# Designing a minibinder against an RNA 2',3'-cyclic phosphodiesterase

The target is the RNA 2',3'-cyclic phosphodiesterase of Alkalibaculum bacchi, or possibly one domain of it.

Target sequence: MRLFLGITFQEEILQEVGQTIHRLKKNSIKGNFTRKKNLHLTLAFLGEIDERQIIKIEEIMNSIDMNPFVIELDILGKFRSRGGDIYWIGFKESAQLQRLYEELSRKLRKNGFLLEDRPYTPHLTLGRKVILDEKIDIETLSKEIPNLQIEISEIHLIQSHRVDEVLTYTPIRIKLMQN

The starting binder has 65 residues: ETVEERLERVLGELAAEFEAAGRPFYLARQPPVDPDGEPIDDPAAALYAVFDEETRRLYRVRPNV

Computed backbone of the complex, before any changes:
């Protein structure tokens, strides 16, 4: 199973970010834009995982001892890629998000899960293989991003798979953070 | 020898050391991915390791080792 740990969002947030995706799409020559229901913040990409390891991942998730916290949308960024770039919304610096990421990563590695060792760049992917119109700069689009505060209260173990050839993210385990 | 064949060979050699020592271990592999977790055509970005179940340490195998 292709699995990742991540954070999903309430409908109000999905609607606001959906408007940003629309503006990005409108100002792009081409791209594969993220469906609203697929919007997420990745904490850890696990890759192909045997179903027998899910119990261990759930135990790690349940061992996280953090209260809910708030993060904020920042500006647009991109990762360079062949055939077009990956465009995303960043998040303002958050000590709590960084701690959550580090604690999950440490526990996952200590339990034999291979994780990438690149610096963590929290991001909300809006589109892949995006070619922006040459007349449009990314900074102008960033001014349209809403000032949203987002409560982080759940951690999801999510399967990435295709259902009828449609990329689908299915939560299979959920950890609720407690006050 | 390809990068992938070298990674598999070195992983196998390290695993054989664990077997000979009677140490419990687990083989870990991850395909090469971009920062967004999508597959890429870069075999050197793949993650290969032996997990020592006794010490709980990952011994990462790299293409340039």

The site has two neighboring parts. One runs from target R109 to R118, where a helix gives way to a loop bearing L114, E116 and D117; the binder's three strands meet this stretch. The other includes target R2, F45, F79, H123, T125 and R128, and receives the binder's loop from V33 to E38.

Every structure and binding outcome here comes from computational prediction, not measurement. Each trial is compared with the reference, the best design up to that point.

## Trial 1: A28F, P35Y, F51W

With A28F, P35Y and F51W, the predicted hold on the target is far looser. In the reference, binder A28 touches target L114, P35 rests against F79 and R118, and F51 covers K110, N111 and G112. The variant has no reliable placement. Each change adds bulk, so crowding is plausible, but the blame cannot be divided. The starting design remains the reference.

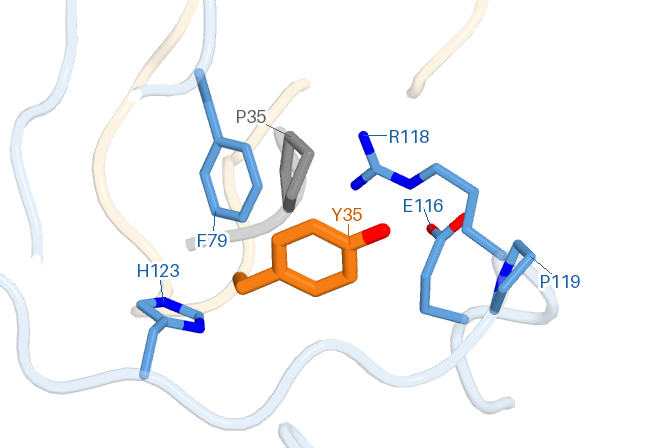
P35Y near target F79, R118 and H123, with the old side chain gray, the new one orange and target residues blue. In every panel, a dashed line is a polar contact in that particular model; some don't hold up in repeat predictions, and the text doesn't count them.

## Trial 2: R56K, L58I

When R56K and L58I are modeled, the complex is destabilized. Binder R56 ordinarily hydrogen-bonds to target N111 and the K110 backbone, while L58 lies against R109, G112 and L114. The new contacts are too uncertain to read. Lysine lacks arginine's broad fan of donors, and isoleucine branches nearer the backbone; either could disturb the fit. Neither is kept.

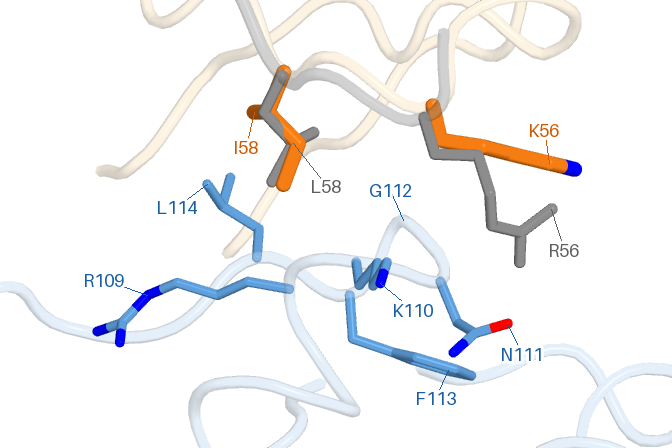
R56K and L58I beside target residues R109 through L114.

## Trial 3: D36T, E38D, F51E

The binder is changed by D36T, E38D and F51E, and the expected result is severely impaired binding, with no dependable pose. In the reference, binder D36 hydrogen-bonds to target H123 and T125 and pairs with R128, while E38 forms a salt bridge with R2. Removing one acid and shortening the other may undo this charge matching, though losing the F51 ring could matter too. All are discarded.

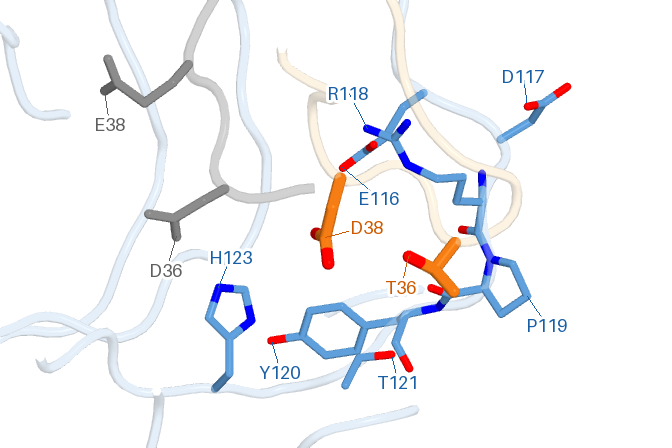
D36T and E38D, overlaid on the reference pose, with target E116 through T121 and H123.

## Trial 4: R62L

Against the reference, R62L has a much weaker predicted grip. Binder R62 only grazes target D117, yet the leucine variant cannot be placed with confidence. Losing a positive charge near an acid may contribute, but so faint a contact does not explain so large an effect. R62 stays.

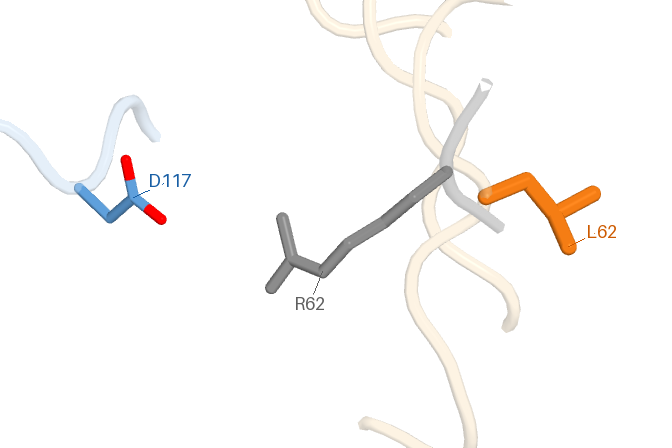
R62L near target D117, with the variant superimposed on the reference pose.

## Trial 5: L47M, F51Y

Modeling L47M and F51Y gives a more stable complex. Binder L47 reaches only target L114, whereas the longer, flexible methionine extends across L115 and E116 as well. Y51 stays against N111 and G112 and adds a hydrogen bond to the K110 backbone, a role suited to its hydroxyl. Binder R62 also gains a salt bridge with D117. Either change may be responsible, and both enter the new reference.

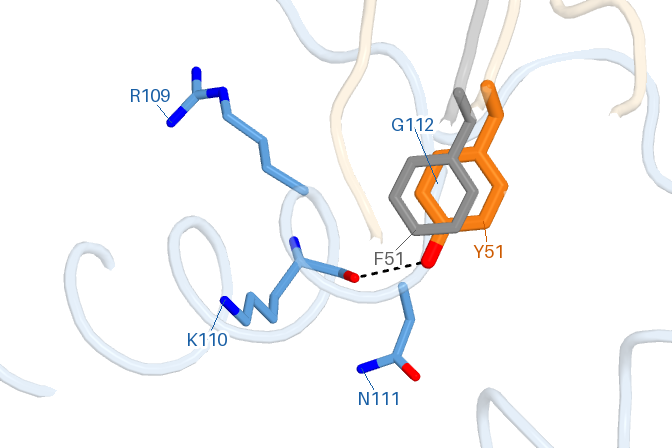
F51Y alongside target R109, K110, N111 and G112.

## Trial 6: Q30R, R56K, Y59V

Q30R, R56K and Y59V together are predicted to impair binding. Binder R30 keeps contact with target L114 and gains a salt bridge to E116. However, K56 merely brushes K110, giving up the arginine's hydrogen bonds, and the R62 bridge to D117 disappears. Position 59 has no lasting contact in either form. The new charge pair apparently cannot cover the losses, and the reference stands.

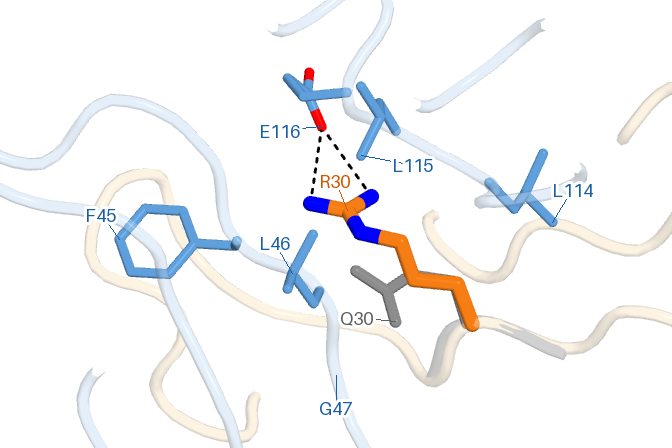
Q30R among target F45, L46, G47, L114, L115 and E116.

## Trial 7: D36I, G37Y, L58Y

With D36I, G37Y and L58Y, the computed hold is far looser, and no trustworthy arrangement emerges. Isoleucine cannot reproduce the polar bonds from binder D36 to target H123, T125 and R128. Large rings also replace G37, whose backbone bonds to target R2, and L58, beside R109 and G112. Lost polar pairing and crowding are both possible causes. None is adopted.

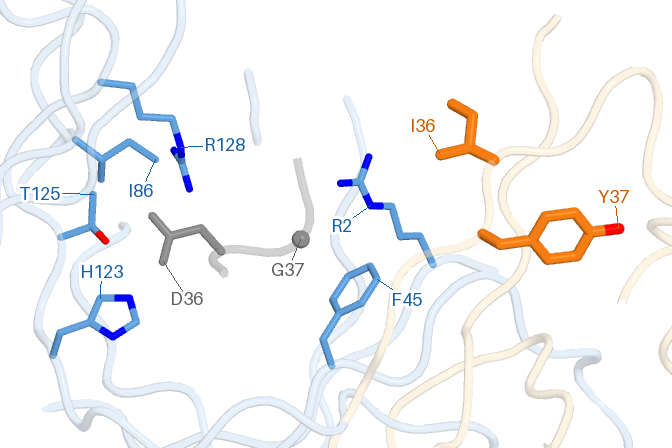
D36I and G37Y, placed on the reference pose, near target R2, F45, H123, T125 and R128.

## Trial 8: Q30F, G37F, L58W

When Q30F, G37F and L58W are modeled, the complex is greatly destabilized and its geometry is uncertain. Aromatic rings replace binder Q30 at target L114, G37 at R2, and L58 at R109 and G112. This trial and the previous one both put large rings at positions 37 and 58, so they cannot show which position, if either, objects. The reference is unchanged.

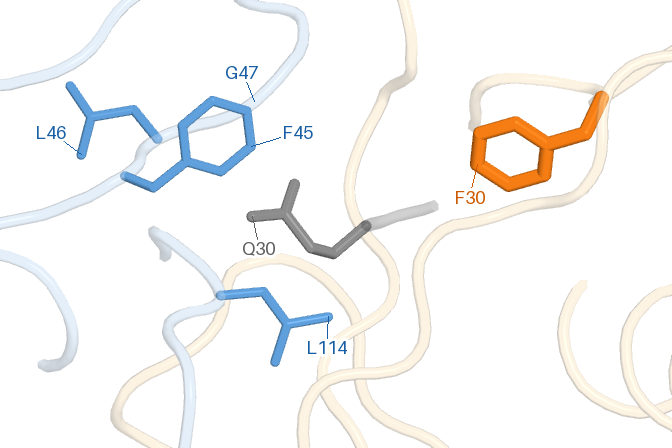
Q30F, overlaid on the reference pose, beside target F45, L46, G47 and L114.

## Trial 9: A49K

The single change A49K brings a large predicted loss of binding. Binder A49 sets its methyl group against target L114, and the lysine variant finds no convincing pose. A long, charged side chain probably fits poorly in this close, nonpolar contact, although size and charge are not separated here. Alanine is retained.

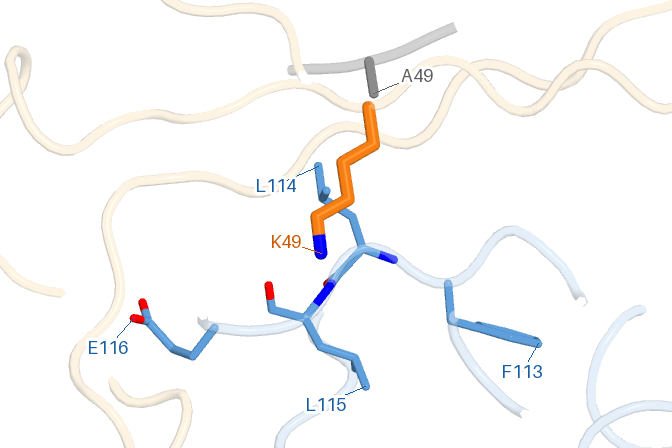
A49K, superimposed on the reference pose, with target F113, L114, L115 and E116.

## Trial 10: G37H

Relative to the reference, G37H has a firmer predicted hold. Glycine offers only a backbone hydrogen bond to target R2; histidine nestles against T42 and F45 and hydrogen-bonds to E116. Binder Q30 also gains a bond to the target's E48 backbone, and D36 reaches I86.

A compact ring with polar nitrogens seems to suit a spot bordered by an aromatic residue and an acid. Phenylalanine and tyrosine were tried here only alongside other changes, so the comparison is incomplete. G37H joins the reference.

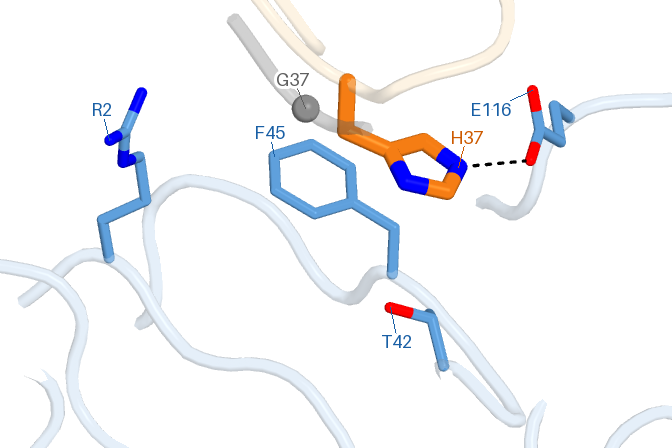
G37H among target R2, T42, F45 and E116.

## Trial 11: M47L, L58V, R60Q

Modeling M47L, L58V and R60Q destabilizes the complex sharply. Binder L47 retreats to target L114 alone, V58 hardly reaches R109 or L114, and Q60 loses the arginine's contact with L114 and its salt bridge to D117. Binder R56 also loses its bond to N111. The shorter side chains appear to loosen the sheet's coverage of this whole stretch. All are dropped.

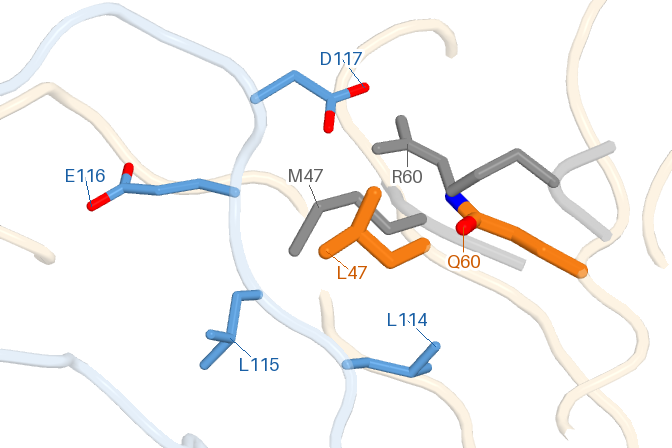
M47L and R60Q facing target L114, L115, E116 and D117.

## Trial 12: V33T, H37Q, R62P

After V33T, H37Q and R62P, binding is expected to be severely impaired, and the placement is unreliable. In the reference, binder V33 and H37 both lean on target F45, and R62 pairs with D117. Threonine makes the first contact more polar, glutamine removes the ring, and proline removes the charge while constraining the backbone. Any could contribute, and none is carried forward.

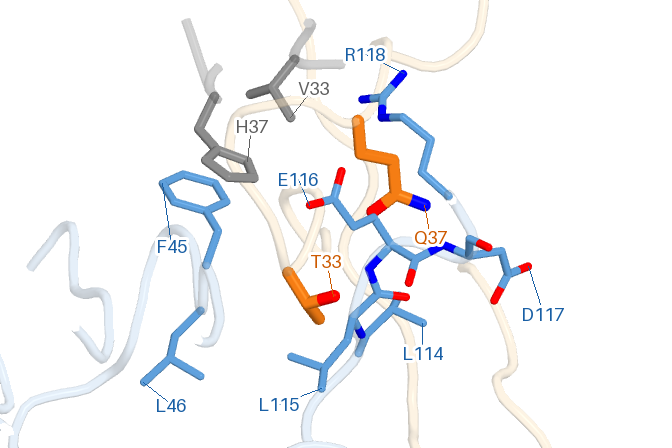
V33T and H37Q, laid over the reference pose, near target F45, E116 and R118.

## Trial 13: A28L, Y48V

With A28L and Y48V, the predicted grip is much looser, with no credible pose. Binder A28 sits against target L114, which Y48 only skims. Leucine might crowd that contact, or losing the tyrosine might unsettle the binder's own fold; the contacts do not decide the matter. The reference stays.

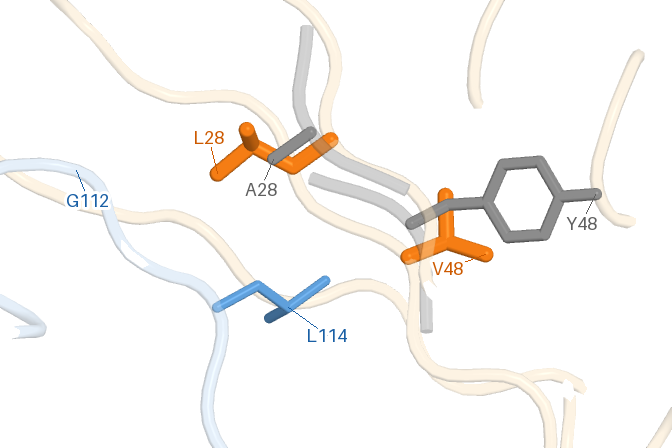
A28L and Y48V near target G112 and L114.

## Trial 14: E53P

When E53P is modeled, the stability of the complex is about the same. Neither residue at this binder loop position steadily touches the target. Elsewhere, binder Y26 gains contact with target R52 and Q53, and a backbone bond to target E48 passes from binder Q30 to R29, while M47 slips off L114 and L115. These shifts may offset each other. E53 is kept.

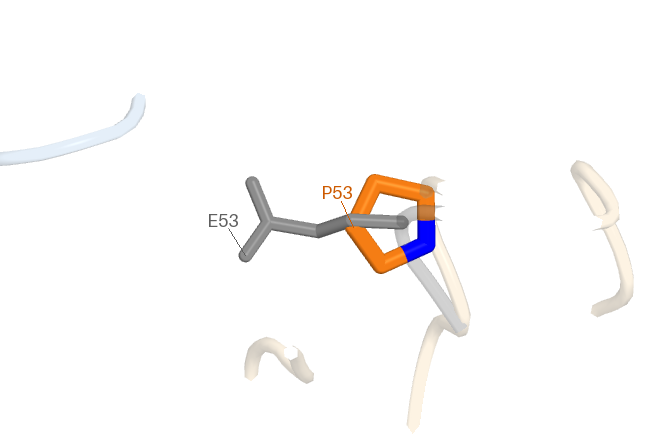
E53P, with the old binder laid onto the new pose and no target residue close enough to draw.

## Trial 15: P35E, M47F, Y51W

P35E, M47F and Y51W lead to a large computed loss of binding, leaving the new contacts unresolved. Binder P35 loses the rigid ring that meets target F79 and R118. A stiff ring replaces the flexible M47 along L114 to E116, and tryptophan removes the Y51 hydroxyl near K110. Trial 1 also replaced P35 and put tryptophan at 51, so both remain suspects. The variant is set aside.

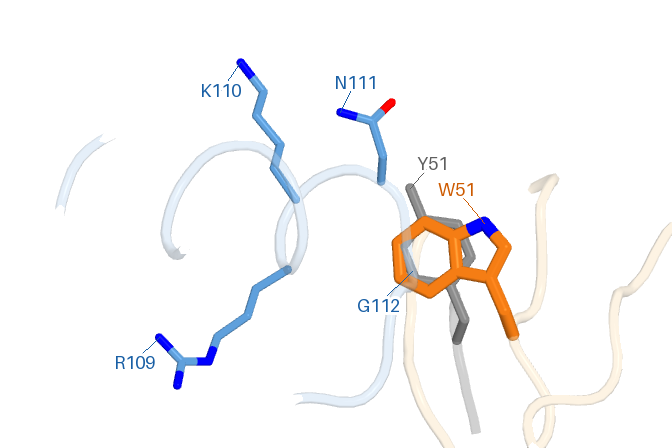
Y51W beside target R109, K110, N111 and G112.

## Trial 16: V3I, Y26R, A28L

Compared with the reference, V3I, Y26R and A28L give a firmer predicted hold. Binder Y26 touches target G112 and bonds to its backbone; R26 bonds to the N111 backbone instead, plausibly exploiting an exposed carbonyl at the helix end. L28 keeps the L114 contact with a larger nonpolar side chain, while binder L58 loses touch with G112. Position 3 stays clear of the interface.

No change can be credited alone, but leucine at 28 is evidently tolerated here, which points to Y48V or the pairing as the trouble in trial 13. All three enter the reference.

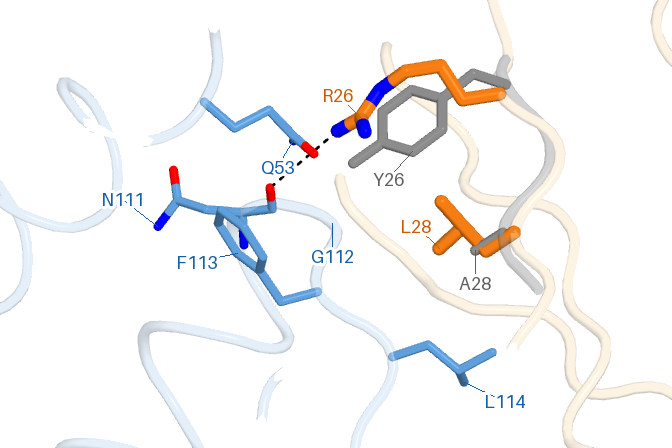
Y26R and A28L with target Q53, N111, G112, F113 and L114.

## Trial 17: R56K, R60Q

Modeled with R56K and R60Q, the complex is less stable. Binder K56 still touches target K110 but lacks the hydrogen bonds to its backbone and to N111. Q60 stays only faintly in contact with L114 and D117, losing the salt bridge. Binder D36 gains a backbone bond to R128, while Q30 leaves target G47. The lost arginine interactions probably dominate, and both arginines are retained.

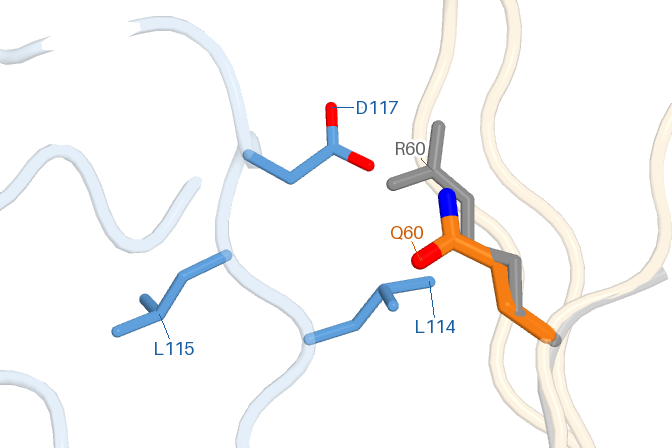
R60Q near target L114, L115 and D117.

## The resulting design

The best design comes from trial 16 and carries V3I, Y26R, A28L, G37H, L47M and F51Y. It is predicted to bind far better than the start, with a confidently modeled interface.

Final sequence: ETIEERLERVLGELAAEFEAAGRPFRLLRQPPVDPDHEPIDDPAAAMYAVYDEETRRLYRVRPNV

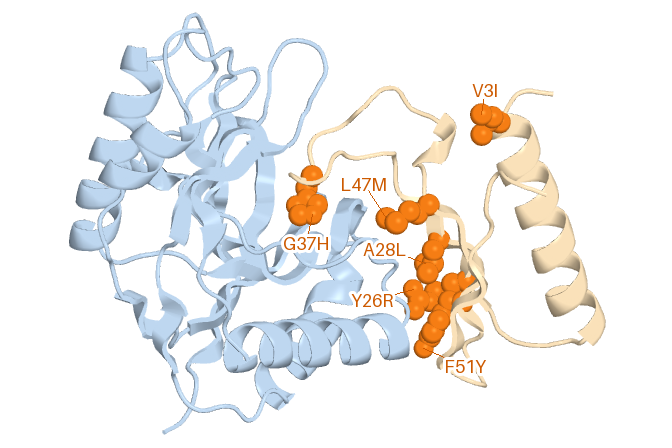
The final complex, with the target pale blue, the binder pale orange and side chains that differ from the start as orange spheres.

## What this target wants

The predictions favor a sheet that surrounds target L114 with fitted nonpolar side chains: leucine at binder 28, methionine at 47 and a small alanine at 49. Binder Q30 adds bonds to the target's L46 and E48 backbone. At the target's helix end, they favor hydrogen-bond donors, namely binder R26, Y51 and R56, with L58 against target R109. Binder R60 and R62 supply positive charge opposite target D117.

In the binder loop, the models favor V33 against target F45, P35 against F79 and R118, and an acid at 36 to engage H123, T125 and R128. Histidine at 37, linking target T42, F45 and E116, is the only gain traced to a single change.

The clearest things to avoid are lysine at binder 49 and leucine at 62, each strongly disfavored alone. Lysine at 56, glutamine at 60, tryptophan at 51, replacements of P35, D36 or L58, and several bulky rings added at once also accompany weaker predicted binding, though only in combinations that leave individual blame uncertain.